Engineer: The target is a bacterial S-adenosylmethionine decarboxylase proenzyme: MTALDAGPVLGPRAVGTHVLVDLIGAGQLDDPDLVERVLRECVEATGASLLYVYTHHFGGAGGVSGVAVLAESHVSIHSWPEYDFAAVDIFMCGTADPELAIPILQAYFKPQRTVIQWLKRGRAAFTADRLIGSEDK

The starting minibinder is: NEKELAAINVGVKVPPLDKDGKGSPEGDSLRAKVNIKILIKVKRLLKKAKTVEEAEKIIAAGKKAKKDAGLEKESDIPVQYYESQVQ

Computed backbone of the complex, before any changes:
Amino acid sequence: MTALDAGPVLGPRAVGTHVLVDLIGAGQLDDPDLVERVLRECVEATGASLLYVYTHHFGGAGGVSGVAVLAESHVSIHSWPEYDFAAVDIFMCGTADPELAIPILQAYFKPQRTVIQWLKRGRAAFTADRLIGSEDK
Amino acid sequence: NEKELAAINVGVKVPPLDKDGKGSPEGDSLRAKVNIKILIKVKRLLKKAKTVEEAEKIIAAGKKAKKDAGLEKESDIPVQYYESQVQ
Repeated sequence: MTALDAGPVLGPRAVGTHVLVDLIGAGQLDDPDLVERVLRECVEATGASLLYVYTHHFGGAGGVSGVAVLAESHVSIHSWPEYDFAAVDIFMCGTADPELAIPILQAYFKPQRTVIQWLKRGRAAFTADRLIGSEDK
Repeated sequence: NEKELAAINVGVKVPPLDKDGKGSPEGDSLRAKVNIKILIKVKRLLKKAKTVEEAEKIIAAGKKAKKDAGLEKESDIPVQYYESQVQ
């Protein structure tokens, strides 16, 4: 008998919040220096602690892949200028608030549409059910 | 209360985007910062809201604060997220 079964009944407990942001119809997606600046501003706005940031530009008018490694986890972006699209992952634990990164992404990349998903991660680590990942509740 | 709702307003106008929807780097930074200030104030009040009616008033005040600051063309944080936070 374990106390692991108490998690879902008593409300969700999670290690962190993962915010997935799709920037659709966005611009300025081929500039690695801008992408680095945006990542740094996102980290500051969310209250996270930056450990390392790196961007890679795929040449010419190609996209940028960037990552900010945080004490609280990470922020990453991969852009496809050819599709006016960028995918952003914002995963944070502790007191950092990943939602506060979204206005920064919108202000600089100016998407025509933003699709956002919020996922609580690690809830299965507090329950006995590990056969199929837990559904977000 | 009405005093807390009025405090959501930041009292600053951001530079408008041009006819092609573009802004300067300085303007983009300011638009982001003003939007974030409003969002933080809205989230703080939503944590204290006890009814759906109170939450709706807070969200409406946030949208008005964005409009007054010149952010009316910015996409809003989805209402679905805020409603889940009230629970």

Analyst: All structures and binding effects here come from computation, not measurement.

Engineer: What does S29F+S75E do to the binder? S29, in helix 2, grazes target E41 and Y108, and loop residue S75 grazes target Q106.

Analyst: It is a large predicted loss, so the starting design stays. No reliable pose emerges. Bulk at 29 or charge at 75 may be responsible.

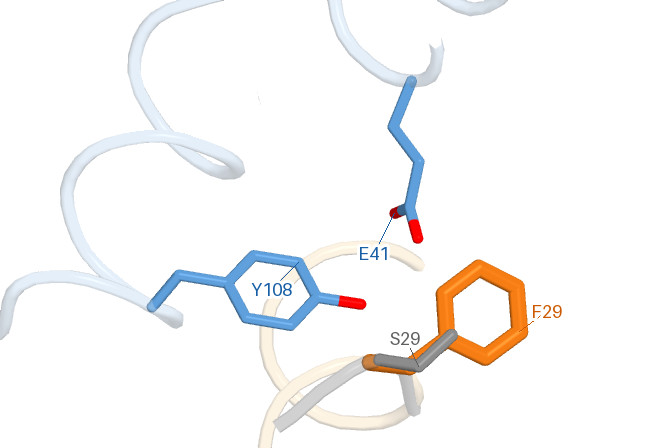
S29F overlaid on the earlier pose beside target E41 and Y108, with the old side chain gray, the new one orange and target residues blue. These views use one predicted model apiece and draw its polar contacts as dashes; the text counts only contacts that most of the models share.

Engineer: And P16E+G23S? Both are in a loop, where P16 has no steady target contact and G23 brushes target K110.

Analyst: Predicted binding is stronger, making this the best design so far. E16 makes no lasting contact and S23 only brushes K110, but binder R31 no longer sits near that lysine. Less repulsion between positive charges may help, though neither edit can be credited alone.

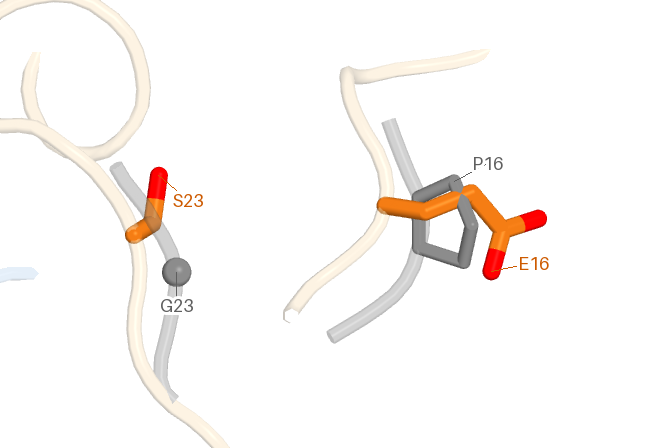
P16E and G23S, with no target residue close enough to draw.

Engineer: What about adding G27D+K47R, at helix 2 positions with no steady target contact?

Analyst: The mutant comes out ahead in the prediction, and both edits carry forward. Neither new residue engages the target, but binder S23 now hydrogen-bonds to target K110, suggesting an indirect effect.

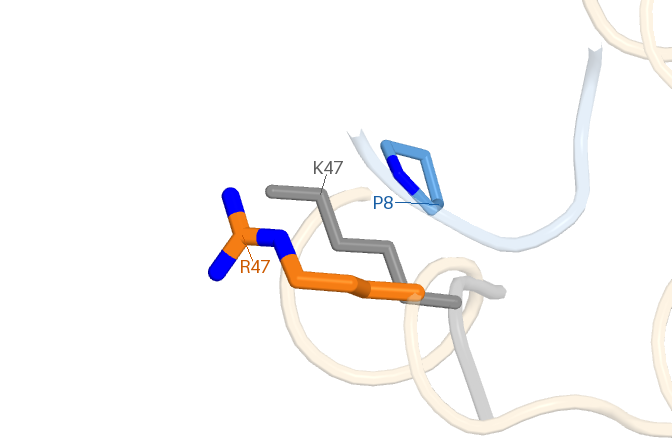
K47R with target P8.

Engineer: L30 in helix 2 also lacks a steady contact. How does L30Y fare?

Analyst: It is predicted to be helpful and joins the best design so far. The tyrosine makes no lasting target contact either, so the contacts don't explain the gain.

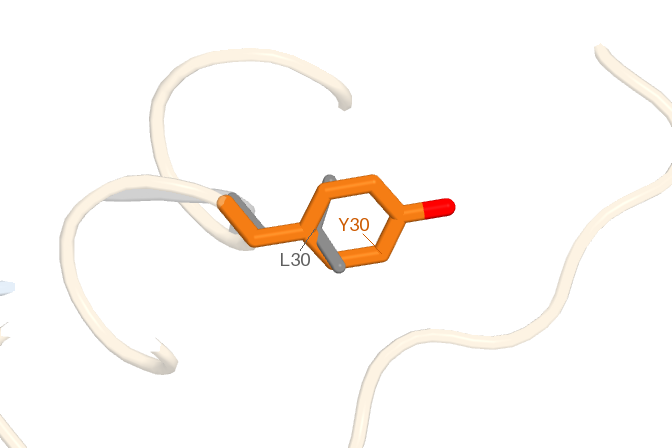
L30Y, with no target residue within drawing range.

Engineer: I36, on the same helix, rests against target P103 and I104. What happens with I36M?

Analyst: Predicted binding is much weaker, so isoleucine stays. Methionine keeps P103 and reaches target A45 and L100, but leaves I104. Binder N35 gains hydrogen bonds to target P103 and Q106, while binder D28 and V79 lose packing. This hydrophobic patch probably suits a compact, branched side chain better than a long, flexible one.

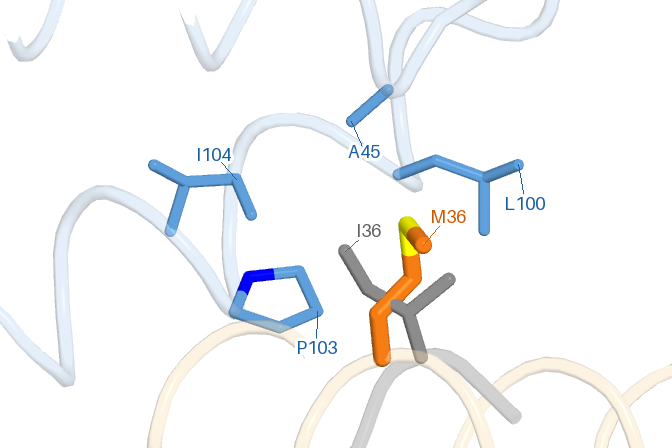
I36M among target A45, L100, P103 and I104.

Engineer: And Q85M, in helix 4, where the glutamine has no steady target contact?

Analyst: It is predicted to be harmless but brings no gain, so it isn't kept. Methionine also stays off the target, probably leaving little to change.

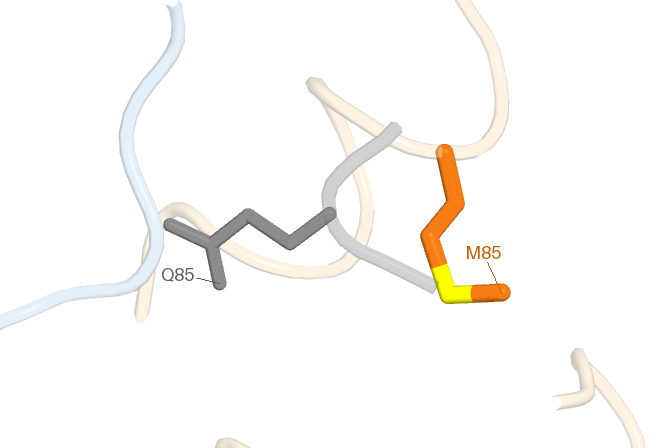
Q85M, with the old binder overlaid on the new pose and no target residue nearby.

Engineer: K43 in helix 2 forms salt bridges with target D97 and E99. What about K43R+Q85E?

Analyst: That falls far behind in the prediction and is dropped. R43 keeps the bridges and E85 pairs with target R123, but the pose shifts, and binder loop residues 78–80 lose their hold on target I102 and E99. The new charge pair apparently can't compensate. Either edit could cause the shift.

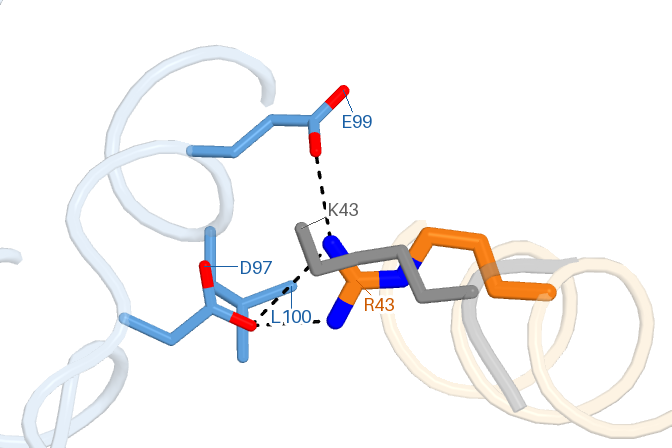
K43R with target D97, E99 and L100.

Engineer: How about L17Y+S84F? Loop residue L17 lies against target K110, and S84 in helix 4 has no steady contact.

Analyst: The predicted loss is large, and neither is kept. Y17 still packs against K110 and F84 finds no partner, but the binder moves and its S23 loses the hydrogen bond to K110. The ring at 17 may crowd that site, though F84 could contribute.

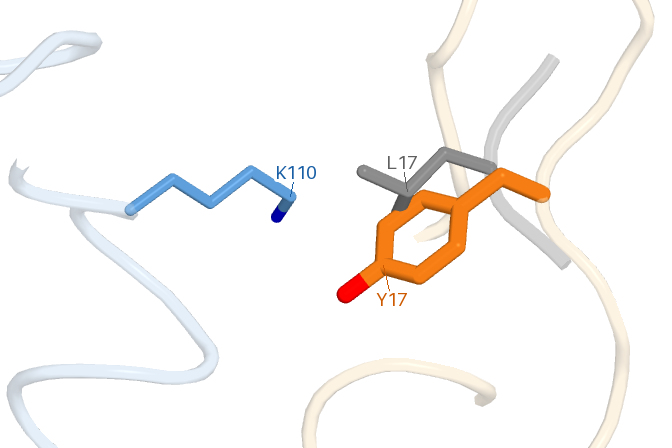
L17Y beside target K110.

Engineer: D28 in helix 2 sits against target A107 and Y108 and forms a salt bridge with K110. What does D28Y do?

Analyst: It is predicted to be very harmful, so aspartate stays. Tyrosine packs against those same residues and hydrogen-bonds to the target's Q28, but cannot form the salt bridge. In the shifted pose, binder Y81 gains contacts while S23, P78 and V79 lose theirs. A small acid seems better suited to K110.

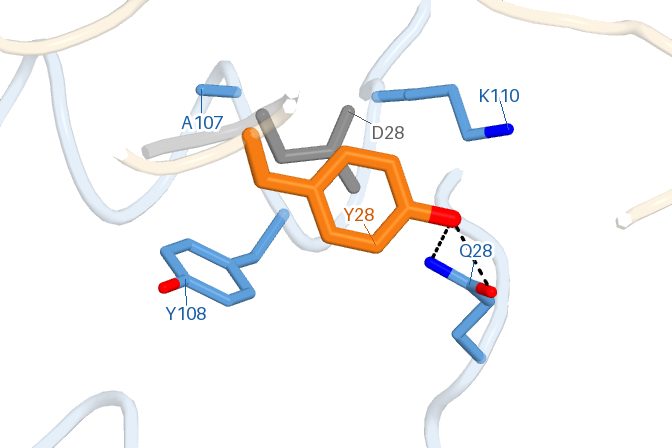
D28Y with target Q28, A107, Y108 and K110.

Engineer: And E74R+Q80Y, both in a loop? E74 skims target Q106 and A107. Q80 lies against target W118, and its backbone hydrogen-bonds to E99.

Analyst: Predicted binding is weaker, and the pair is discarded. Neither new residue holds the target, the pose changes, and binder S23 and V79 lose contacts. Either the charge reversal or the ring might unseat the loop.

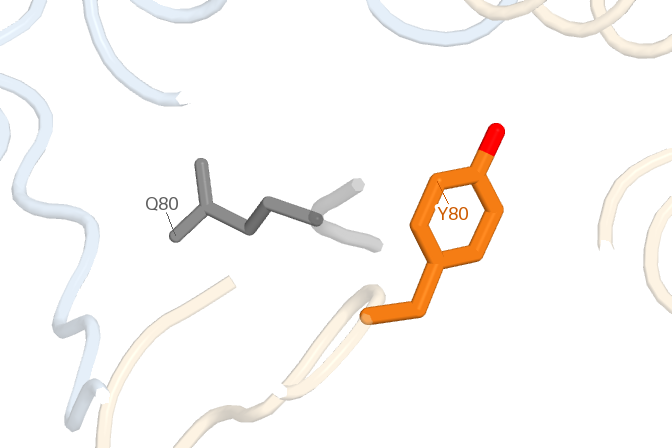
Q80Y, with the old binder overlaid on the new pose and no target residue in range.

Engineer: In the best design so far, S29 hydrogen-bonds to target E41. What about S29G?

Analyst: It comes out behind in the prediction, so serine stays. Glycine only grazes target Y108, and the pose shifts. Removing the hydroxyl removes the bond to E41, and glycine may also loosen the helix.

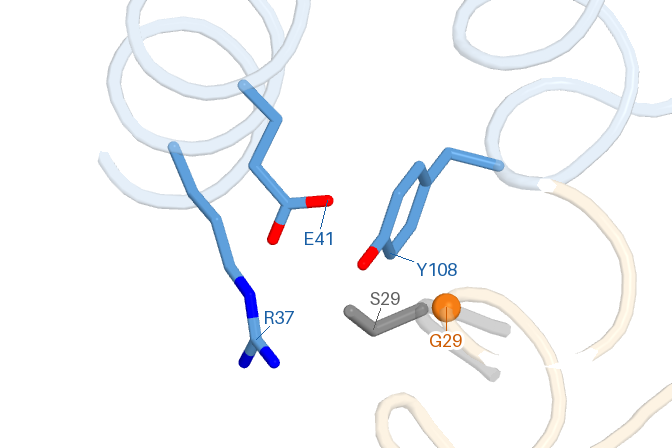
S29G near target R37, E41 and Y108.

Engineer: L39 in helix 2 nestles against target L100 and P103. How does L39Y+Q80L fare?

Analyst: Predicted binding is far weaker, and both are dropped. Y39 keeps P103 but trades L100 for packing and a hydrogen bond with target E99. L80 keeps W118 without the backbone bond, and binder V79 leaves E99 as the pose moves. Lost hydrophobic fit and a displaced loop are both plausible causes.

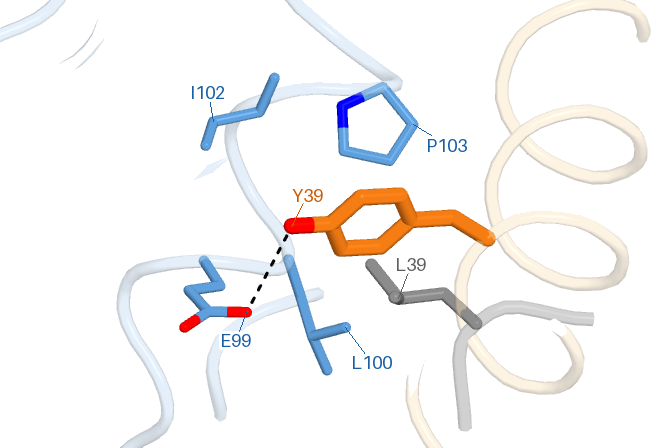
L39Y with target E99, L100, I102 and P103.

Engineer: Loop residue P78 rests on target I102. What does P78L do?

Analyst: It is a predicted loss, so proline stays. Leucine touches target E99, I102 and P103, and binder I36, S75 and Y81 gain contacts in a shifted pose. However, binder V79 and Q80 release E99, and L39 leaves P103. Proline's rigidity probably keeps its neighbors in position.

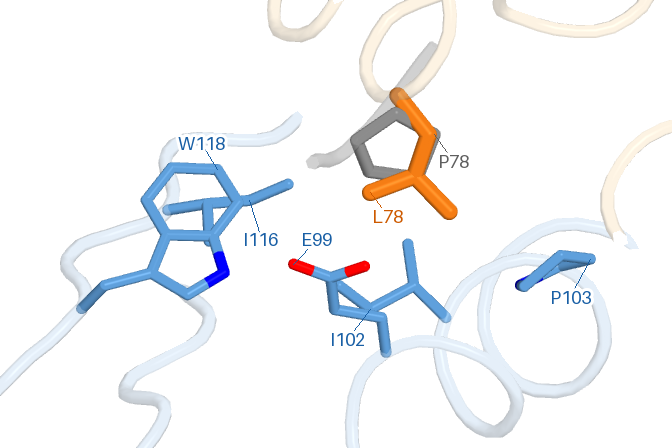
P78L with target E99, I102, P103, I116 and W118.

Engineer: And P78S+Q80W, in that same loop?

Analyst: This mutant trails in the prediction and is set aside. S78 merely brushes target Q106, and W80 has no steady contact. The binder shifts, its Q85 hydrogen-bonding to target E99 while V79 lets go. That fits a loop sensitive to shape, without singling out either edit.

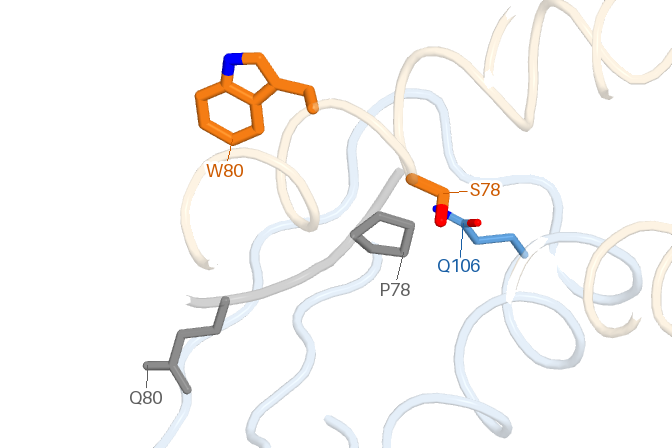
P78S and Q80W with target Q106, the old binder overlaid on the new pose.

Engineer: What about P25T+K43H? P25 in helix 2 grazes target R37 and Y108, and K43 pairs with D97 and E99.

Analyst: The pair is predicted to be very harmful and isn't kept. There is no dependable pose to inspect. Histidine is shorter and mostly uncharged, so it may lose the salt bridges, but replacing the proline could matter too.

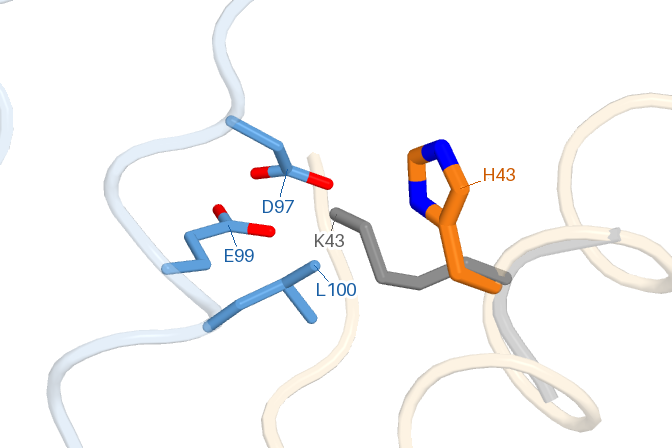
K43H overlaid on the earlier pose, with target D97, E99 and L100.

Engineer: Loop residue V79 leans on target E99. What happens with V79R?

Analyst: A large predicted loss leaves valine in place. Despite its opposite charge, arginine makes no steady contact with E99 or any other target residue. The pose shifts, and binder P78 and Q80 lose their I102 and E99 contacts, while Y81 settles against E99 and W118. Compact shape seems to matter more here than charge.

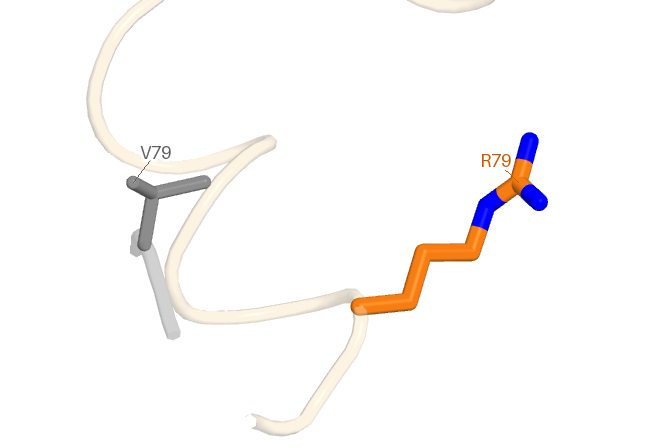
V79R, with the old binder overlaid on the new pose and no target residue close by.

Engineer: And D28Y+P78K, changing the residues that meet target K110 and I102?

Analyst: It lands far behind in the prediction and is dropped, with no trustworthy pose. D28Y alone already brings a large predicted loss, so the lysine's share is unclear.

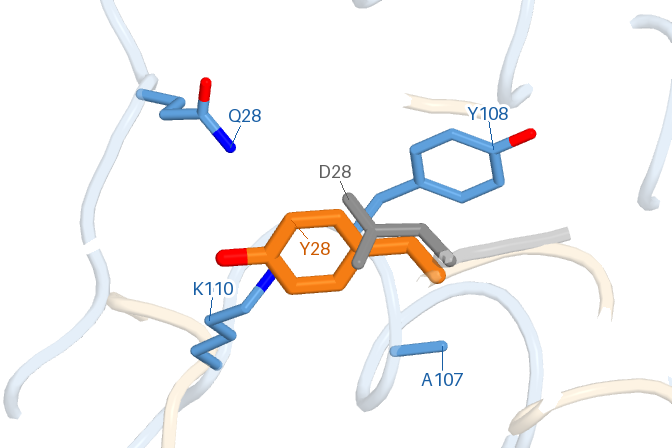
D28Y overlaid on the earlier pose, with target Q28, A107, Y108 and K110.

Engineer: What does Q80K do alone, where glutamine meets target W118 and E99?

Analyst: Predicted binding is weaker, so glutamine stays. Lysine still lies against W118, but the backbone hydrogen bond to E99 disappears, as with every replacement tried here. Glutamine's side chain probably helps position the backbone for that bond.

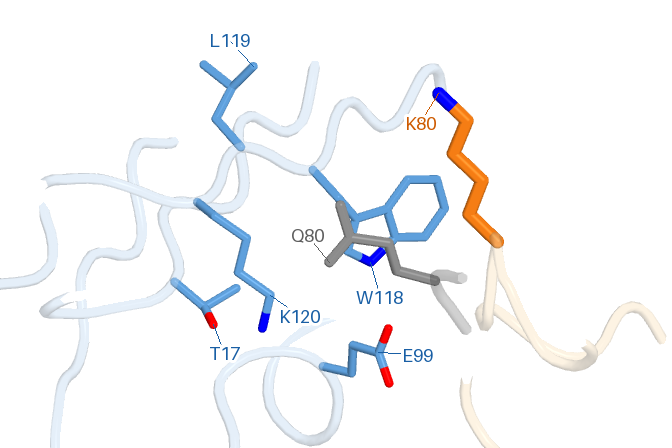
Q80K with target T17, E99, W118, L119 and K120.

Engineer: And E74Q, where the glutamate skims target Q106 and A107?

Analyst: It is predicted to be harmful and isn't kept. Glutamine only brushes A107, the pose shifts, and binder S23, V79 and Q80 lose contacts with K110 or E99. The negative charge may help orient the binder, though its faint contacts don't show how.

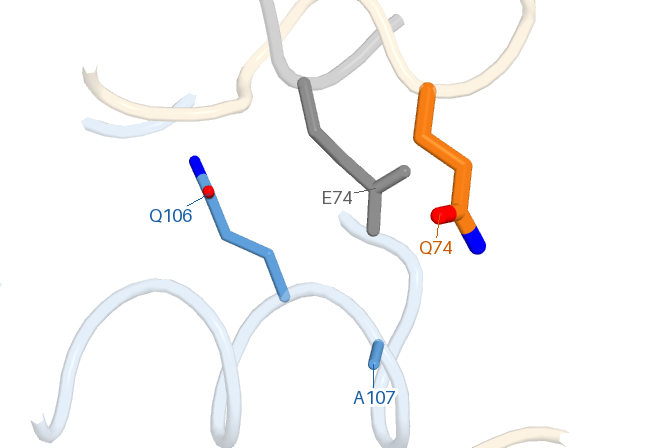
E74Q beside target Q106 and A107.

Engineer: Which design is best overall?

Analyst: The one carrying P16E+G23S+G27D+K47R+L30Y, which has a confidently modelled interface and much stronger predicted binding than the start: NEKELAAINVGVKVPELDKDGKSSPEDDSYRAKVNIKILIKVKRLLRKAKTVEEAEKIIAAGKKAKKDAGLEKESDIPVQYYESQVQ

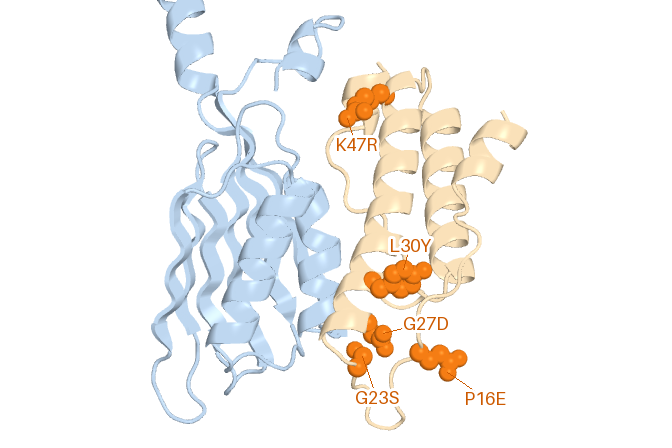
The final complex, with the target pale blue, the binder pale orange and side chains that differ from the start as orange spheres.

Engineer: What does this target want from a binder?

Analyst: The predictions favor a helix presenting aliphatic side chains, binder A32, I36, L39 and I40, to target L100, P103 and I104, with binder N35 alongside. Polar partners flank that patch: binder D28 and S23 for target K110, S29 for E41, and K43 for D97 and E99. Binder L17 also rests against K110.

They also favor a precisely shaped loop, with rigid P78 on target I102, compact V79 on E99, Q80 meeting E99 and W118, and Y81 on K120. Binder E74 is best left acidic.

Avoid longer or bulkier side chains at 28, 36, 78 and 79, glycine at 29, and edits that pull the loop off target E99. New contacts often come at the expense of existing ones, and the predicted gains all come from edits at or beyond the edge of the interface.